Researcher: This site mixes exposed aromatic and aliphatic side chains with charged groups and backbone seeking hydrogen bonds. How does a binder cover the greasy parts without stranding the polar ones? The target is a NUDIX domain-containing protein from Pseudomonadota.

Target sequence: MKYCPKCKAPITEQPIEGLKRQACSNHLCDFVFWNNPLPVVAVLIEYQEHILLARNQQWPAAMFSLITGFIECREDPLTAAVRETQEELGLKLELPSLIGIYNWPQMNQLIIAYSGKAEGELYLSAEIAEVKLIEPAKLRSWDFGVGPAVRDYLKASQATS

Starting minibinder, 63 residues: MTEIEKEIEELVDILADMVEDEDLDEELYNKLLRKLWKLMKENGLIPDQYQSPGGFRVLYKKN

Here is the predicted structure of the unmutated complex.
Amino acid sequence: MKYCPKCKAPITEQPIEGLKRQACSNHLCDFVFWNNPLPVVAVLIEYQEHILLARNQQWPAAMFSLITGFIECREDPLTAAVRETQEELGLKLELPSLIGIYNWPQMNQLIIAYSGKAEGELYLSAEIAEVKLIEPAKLRSWDFGVGPAVRDYLKASQATS
Amino acid sequence: MTEIEKEIEELVDILADMVEDEDLDEELYNKLLRKLWKLMKENGLIPDQYQSPGGFRVLYKKN
Repeated sequence: MKYCPKCKAPITEQPIEGLKRQACSNHLCDFVFWNNPLPVVAVLIEYQEHILLARNQQWPAAMFSLITGFIECREDPLTAAVRETQEELGLKLELPSLIGIYNWPQMNQLIIAYSGKAEGELYLSAEIAEVKLIEPAKLRSWDFGVGPAVRDYLKASQATS
Repeated sequence: MTEIEKEIEELVDILADMVEDEDLDEELYNKLLRKLWKLMKENGLIPDQYQSPGGFRVLYKKN
């Protein structure tokens, strides 16, 4: 950020509350760029007794992931999870359950992850190239981004069997 | 196909094979997956934080 959105003065790096932060250089202006993490929902969708993963357009052919989306202005995370499932897949997400909340510092995102059973007939948005239905026993986790949510989902599933 | 695109495709193929293996080396898998993510990001293939929600993915073989 180069210029203050309140007064257009240059932004400089300043010590604020124990950290170096970008803030307005005009001493009459109190603007601080807090650079809060962007809120993201991730949805682990159970569909037809499988886990539904999706590949976006322009991704490599073997890359599939959870449904993800930004939480909109004034929107609850649970509402965002339902909305993204409908928008991207045309499916109705039933009784979503929180998996957990995960920081992804490399992208400055805060990921709020849900699982839920989806019902209906698939209708893919223009952003989705294809979906893949994975047997739960074959679902693998990884350790960054949305991966920790998959790990926690799998642990919870094993504990209830 | 560029040299970068070839490297990405090869790495994707390696990762897709690894995830199907019952004896998955999780440490190596995650190391290579981070390498793939970094390679794609450095070459403009992953949009920035404002355009790419939750931005990285599990790899499975194409049907």

Modeller: It sets two helices and a long tail against the target's strands and loops. All structures and binding changes here are computed, with nothing measured in the lab.

Researcher: Evaluate A16F/P47V/R57E against the start: better binder, worse, or equivalent?

Modeller: Worse, by prediction. Binder Ala16 and Pro47 only graze the target, while tail residue Arg57 lies against target Trp59 and Met63 through Ser65. The variant has no reliable pose, so the cause is unclear.

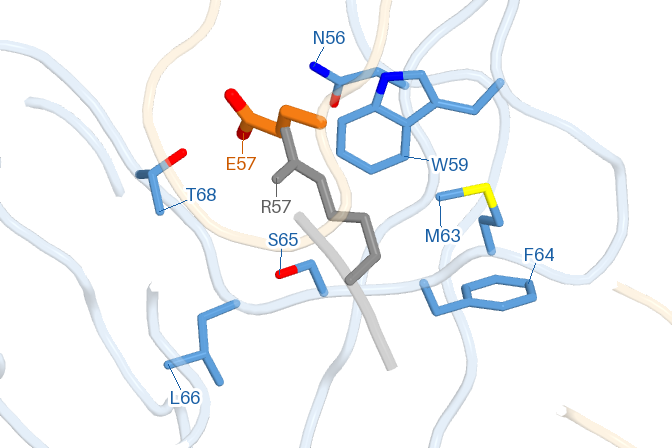
R57E overlaid on the earlier pose near target Trp59 and Phe64, with the old side chain gray, the new orange and target residues blue. The close-ups each come from a single predicted structure, whose polar contacts are dashed; some don't hold up in repeat predictions, and the text doesn't count them.

Researcher: If we swap in Y50T, does the binder hold on any differently?

Modeller: Not really, in the model. Tyrosine and threonine both touch target Leu38 from the tail, so the ring seems dispensable. We keep the starting design.

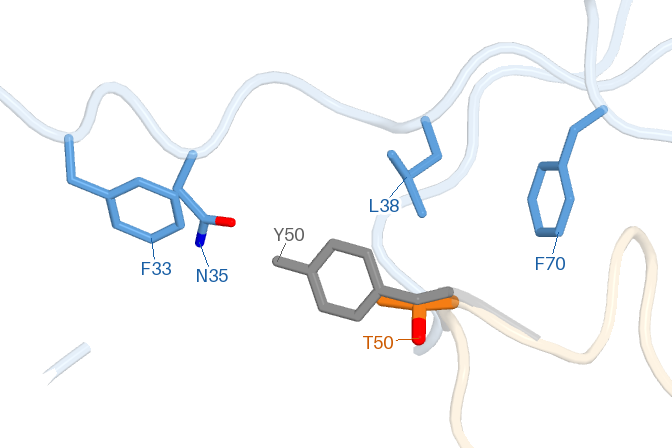
Y50T with target Leu38 and Phe70.

Researcher: Rate P53Y/G54Q/K61M as positive, negative or null for affinity.

Modeller: Negative, as predicted, with no dependable pose. Binder Pro53 sits against target Val40, Gly69 and Phe70, while the backbones of Gly54 and Lys61 bond to target Gln109 and Lys132. Larger residues at 53 and 54 may crowd the tail.

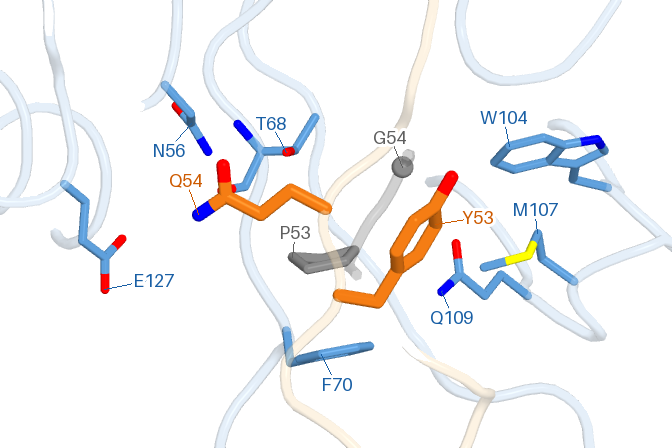
P53Y/G54Q overlaid on the earlier pose near target Thr68, Phe70 and Gln109.

Researcher: Briefly, what is the expected effect of Y29F/L33P/D48F/F56Q?

Modeller: It is expected to diminish binding greatly, and the pose is uncertain. Binder Tyr29 and Asp48 make little contact, but Leu33 and Phe56 both cover target Phe144. Proline could disrupt the second helix and glutamine sacrifices hydrophobic packing, though neither is tested alone.

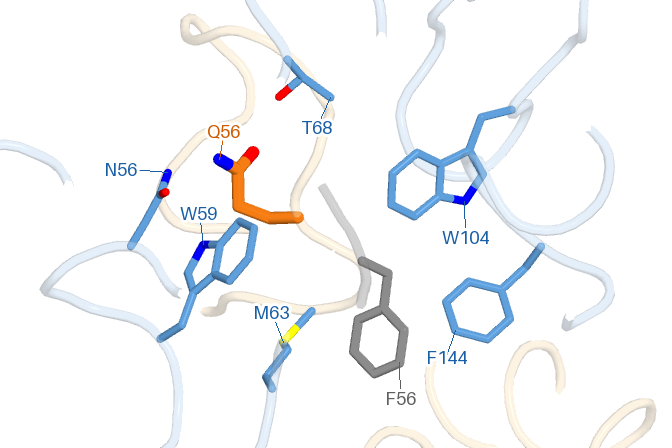
F56Q with target Met63, Trp104 and Phe144.

Researcher: What would you expect from L24F?

Modeller: Stronger predicted binding. Both residues rest on target Arg140 from the loop between the helices, but a flat ring may suit arginine better. Binder Glu26 also gains a salt bridge to target Arg151. This becomes the running best.

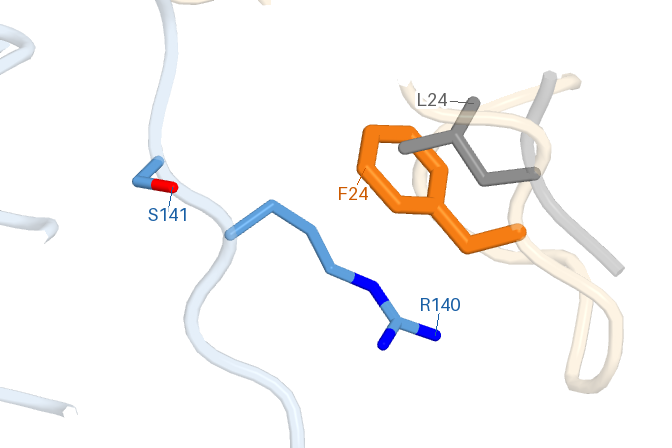
L24F with target Arg140 and Ser141.

Researcher: Is binding gained or reduced with M40I/P53S/F56Y/K62M?

Modeller: Sharply reduced, the model says, with no trustworthy pose. Methionine would relieve possible repulsion between binder Lys62 and target Arg55. However, the other substitutions alter residues resting on target Pro60, Phe70 and Phe144, which may cost more.

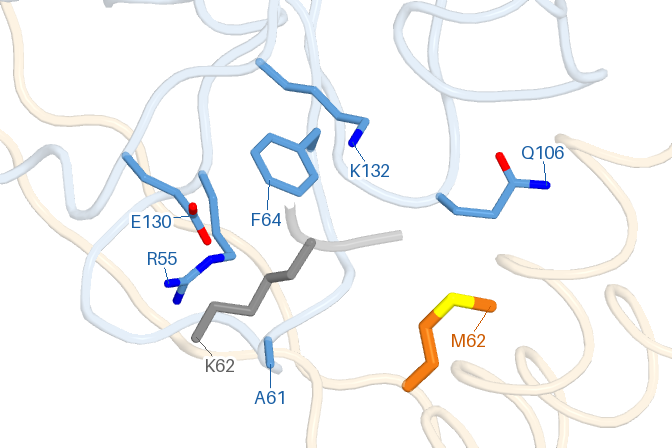
K62M overlaid on the earlier pose near target Arg55 and Ala61.

Researcher: Evaluate V58T: better, worse or equivalent?

Modeller: Equivalent, by prediction. Threonine is shaped like valine and keeps this tail position's backbone pairing with target Phe64 and contact with target Trp142. Valine stays.

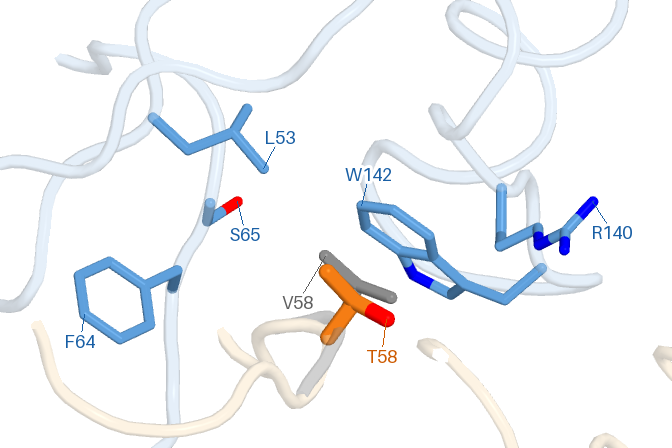
V58T with target Phe64 and Trp142.

Researcher: Does V19S/W37H/S52E/R57G change the binder's hold?

Modeller: Yes, it is predicted to hold better, and becomes the running best. In the tail, Glu52 adds hydrogen bonds to target Asn56 and Trp59, while Gly57 gives up arginine's packing. In the helices, Ser19 keeps the backbone bond to target Arg140, and His37 meets target Trp104 and Phe144. The glutamate plausibly helps, but the credit belongs to the set.

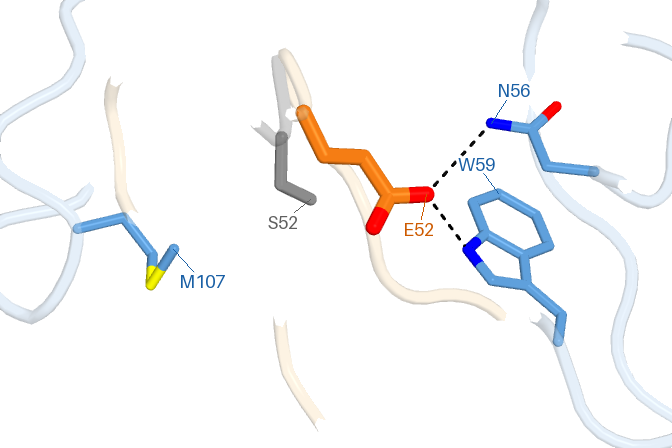
S52E with target Asn56 and Trp59.

Researcher: Rate L59V for affinity.

Modeller: Negative in the prediction. Binder Leu59 spans target Ala62 and Met63, whereas valine touches only Ala62. Helix contacts also shift, suggesting that the shorter side chain changes how the binder sits.

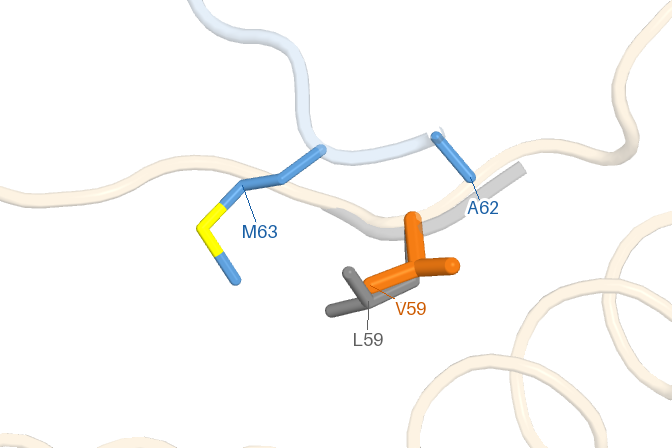
L59V with target Ala62 and Met63.

Researcher: What is the expected effect of G54E/G55A/K61E?

Modeller: Diminished binding is expected. Binder Ala55 gains contacts with target Ser65 and Thr68, and Glu61 keeps its backbone bond. But Glu54 lies against target Trp104 and Met107, losing glycine's bond to Gln109, and binder Glu52 leaves target Trp59. This turn may need glycine's compactness.

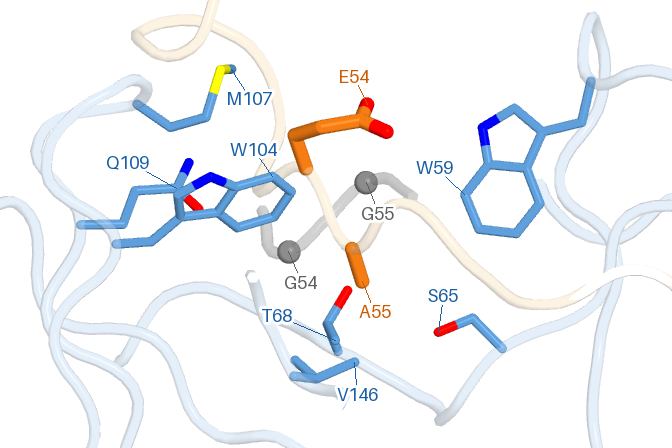
G54E/G55A with target Ser65, Trp104 and Gln109.

Researcher: What would you expect from D48M?

Modeller: Much weaker predicted binding. Binder Asp48 only brushes target Met107, and methionine finds no lasting partner. Some helix contacts vanish, but that hardly explains so large a drop. Perhaps aspartate helps shape the start of the tail.

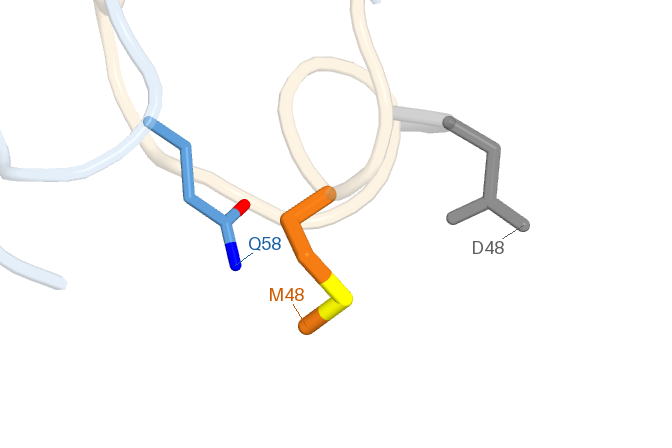
D48M near target Gln58, with the old binder overlaid on the new pose.

Researcher: Is binding gained or reduced with R34I/F56Y/Y60M?

Modeller: Greatly reduced, as modelled. Binder Ile34 loses the salt bridge to target Asp143, and Tyr56 leaves target Trp104 and Phe144. Met60 keeps its backbone pairing but loses target Leu53 and Arg140. Any of these could contribute.

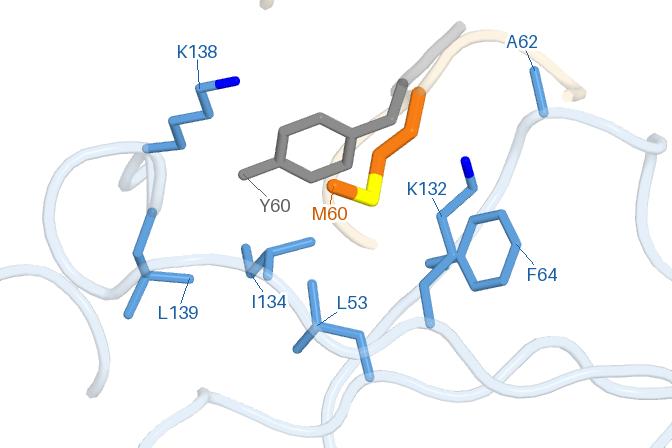
Y60M with target Leu53, Lys132 and Ile134.

Researcher: Evaluate V58T on the current running best.

Modeller: A better binder by prediction, so it is carried forward. Its own contacts match valine's, while binder Lys41 gains target Met107, Tyr60 gains target Phe64, and other contacts disappear. These shifts offer no clear cause, but the earlier neutral result suggests that context matters.

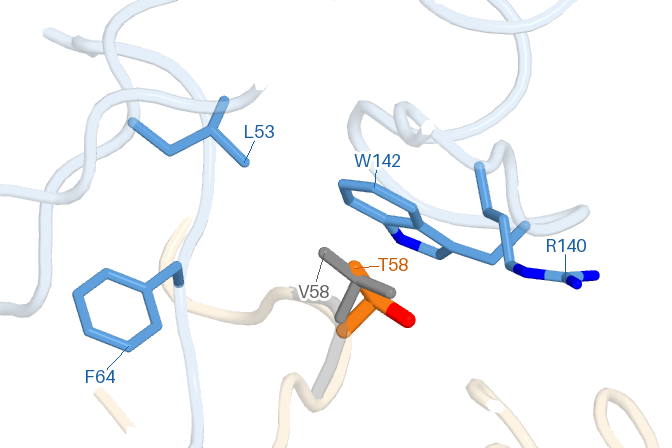
V58T with target Phe64, Arg140 and Trp142.

Researcher: If we swap in F24Y/L33E/P53Y/L59Y, does the hold change?

Modeller: Yes, the predicted hold is far weaker, with no credible pose. Glutamate puts charge where binder Leu33 meets target Trp142 and Phe144, and tyrosines add bulk at the other contact positions. Either could hurt.

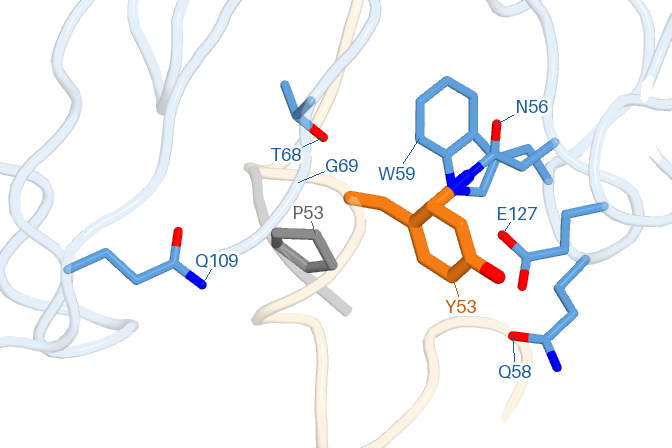
P53Y with target Thr68, Gly69 and Gln109.

Researcher: Rate S19Y/Q49M/Q51L/G54R for affinity.

Modeller: Strongly negative in the model, with the pose unresolved. Binder Ser19 bonds to target Arg140, and Gln51 hardly makes contact. Met49 cannot reproduce glutamine's hydrogen bond to target Asn108, and arginine may crowd Gly54's place beside target Gln109.

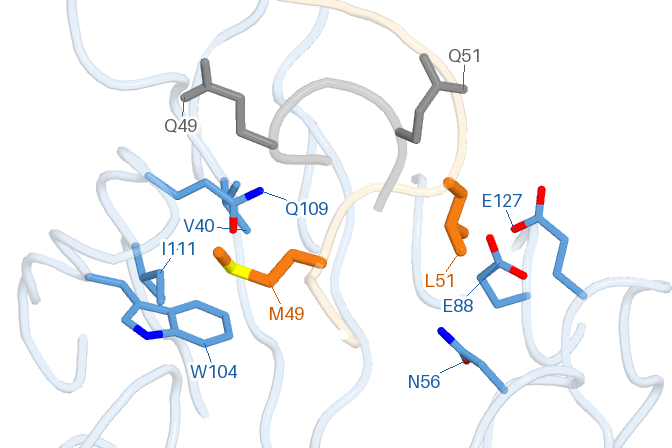
Q49M/Q51L overlaid on the earlier pose near target Val40 and Gln109.

Researcher: What is the expected effect of S19F/L33F/P53K/Y60W?

Modeller: Binding is expected to fall steeply, and no convincing pose emerges. Every substitution enlarges a contacting residue, including binder Tyr60 against target Leu53 and Ile134, and Lys53 brings charge toward target Val40 and Phe70. Crowding is plausible but unproven.

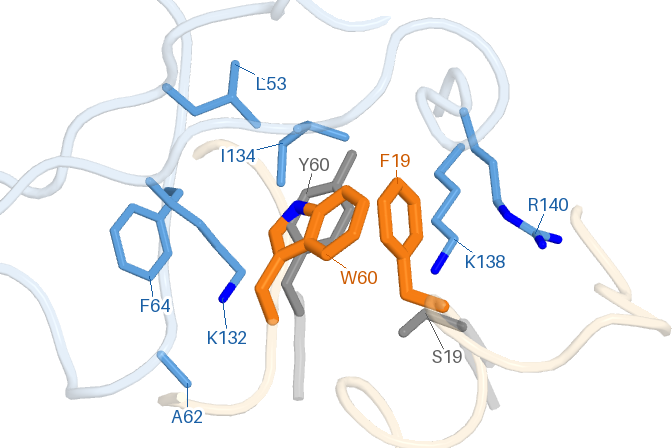
Y60W/S19F with target Leu53, Ile134 and Arg140.

Researcher: What would you expect from K41L/P47G/K62E?

Modeller: Stronger predicted binding, so all are kept. Binder Leu41 trades a hydrogen bond to target Gln106 for purely hydrophobic contact with Met107. Gly47 makes little contact but may let the tail settle, as binder Gly54 gains a backbone bond to target Val146. Glu62 lies near target Glu130, a potential repulsion, so not every substitution necessarily helps.

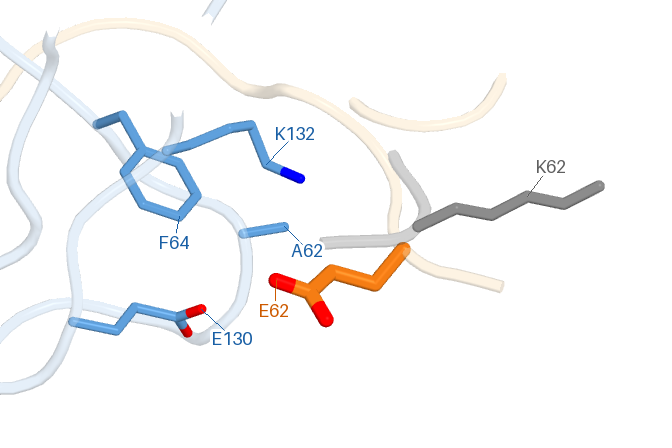
K62E with target Glu130 and Lys132.

Researcher: Which design is best overall?

Modeller: That last one, carrying V19S/L24F/W37H/K41L/P47G/S52E/R57G/V58T/K62E. Its modelled interface is confident, and its predicted binding is far better than the start's.

Final sequence: MTEIEKEIEELVDILADMSEDEDFDEELYNKLLRKLHKLMLENGLIGDQYQEPGGFGTLYKEN

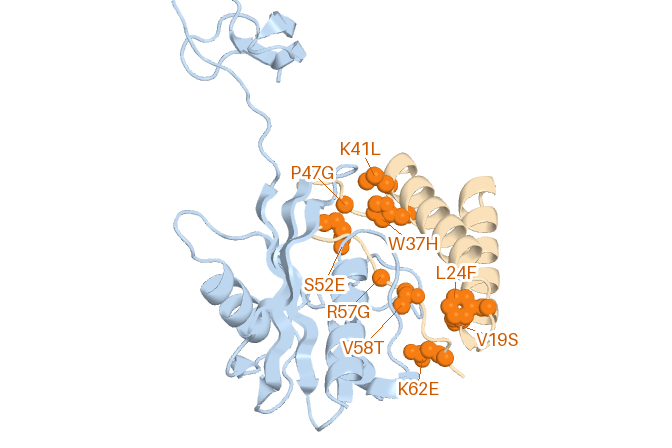
The final complex, with the target pale blue, the binder pale orange and side chains that differ from the start as orange spheres.

Researcher: What does this target want from a binder?

Modeller: The predictions favor a closely fitted tail, with binder Thr58 and Tyr60 pairing through their backbones with target Phe64 and Ala62. Single substitutions support an aromatic at binder position 24 against target Arg140, leucine's reach at 59, aspartate over methionine at 48 and, depending on context, threonine at 58. Position 50 tolerates a smaller residue.

Grouped substitutions give less certain guidance. They favor compact binder Pro53 and Gly54 near target Phe70 and Gln109, hydrophobic Leu33 and Phe56 over target Phe144, and Tyr60's ring against target Leu53 and Ile134. Binder Arg34 supplies a positive charge for target Asp143, and Glu52 accepts hydrogen bonds from target Asn56 and Trp59. The predictions argue against adding bulk or charge at binder positions 33, 53 and 54, shortening Leu59, or assuming that a residue with little target contact is free to change.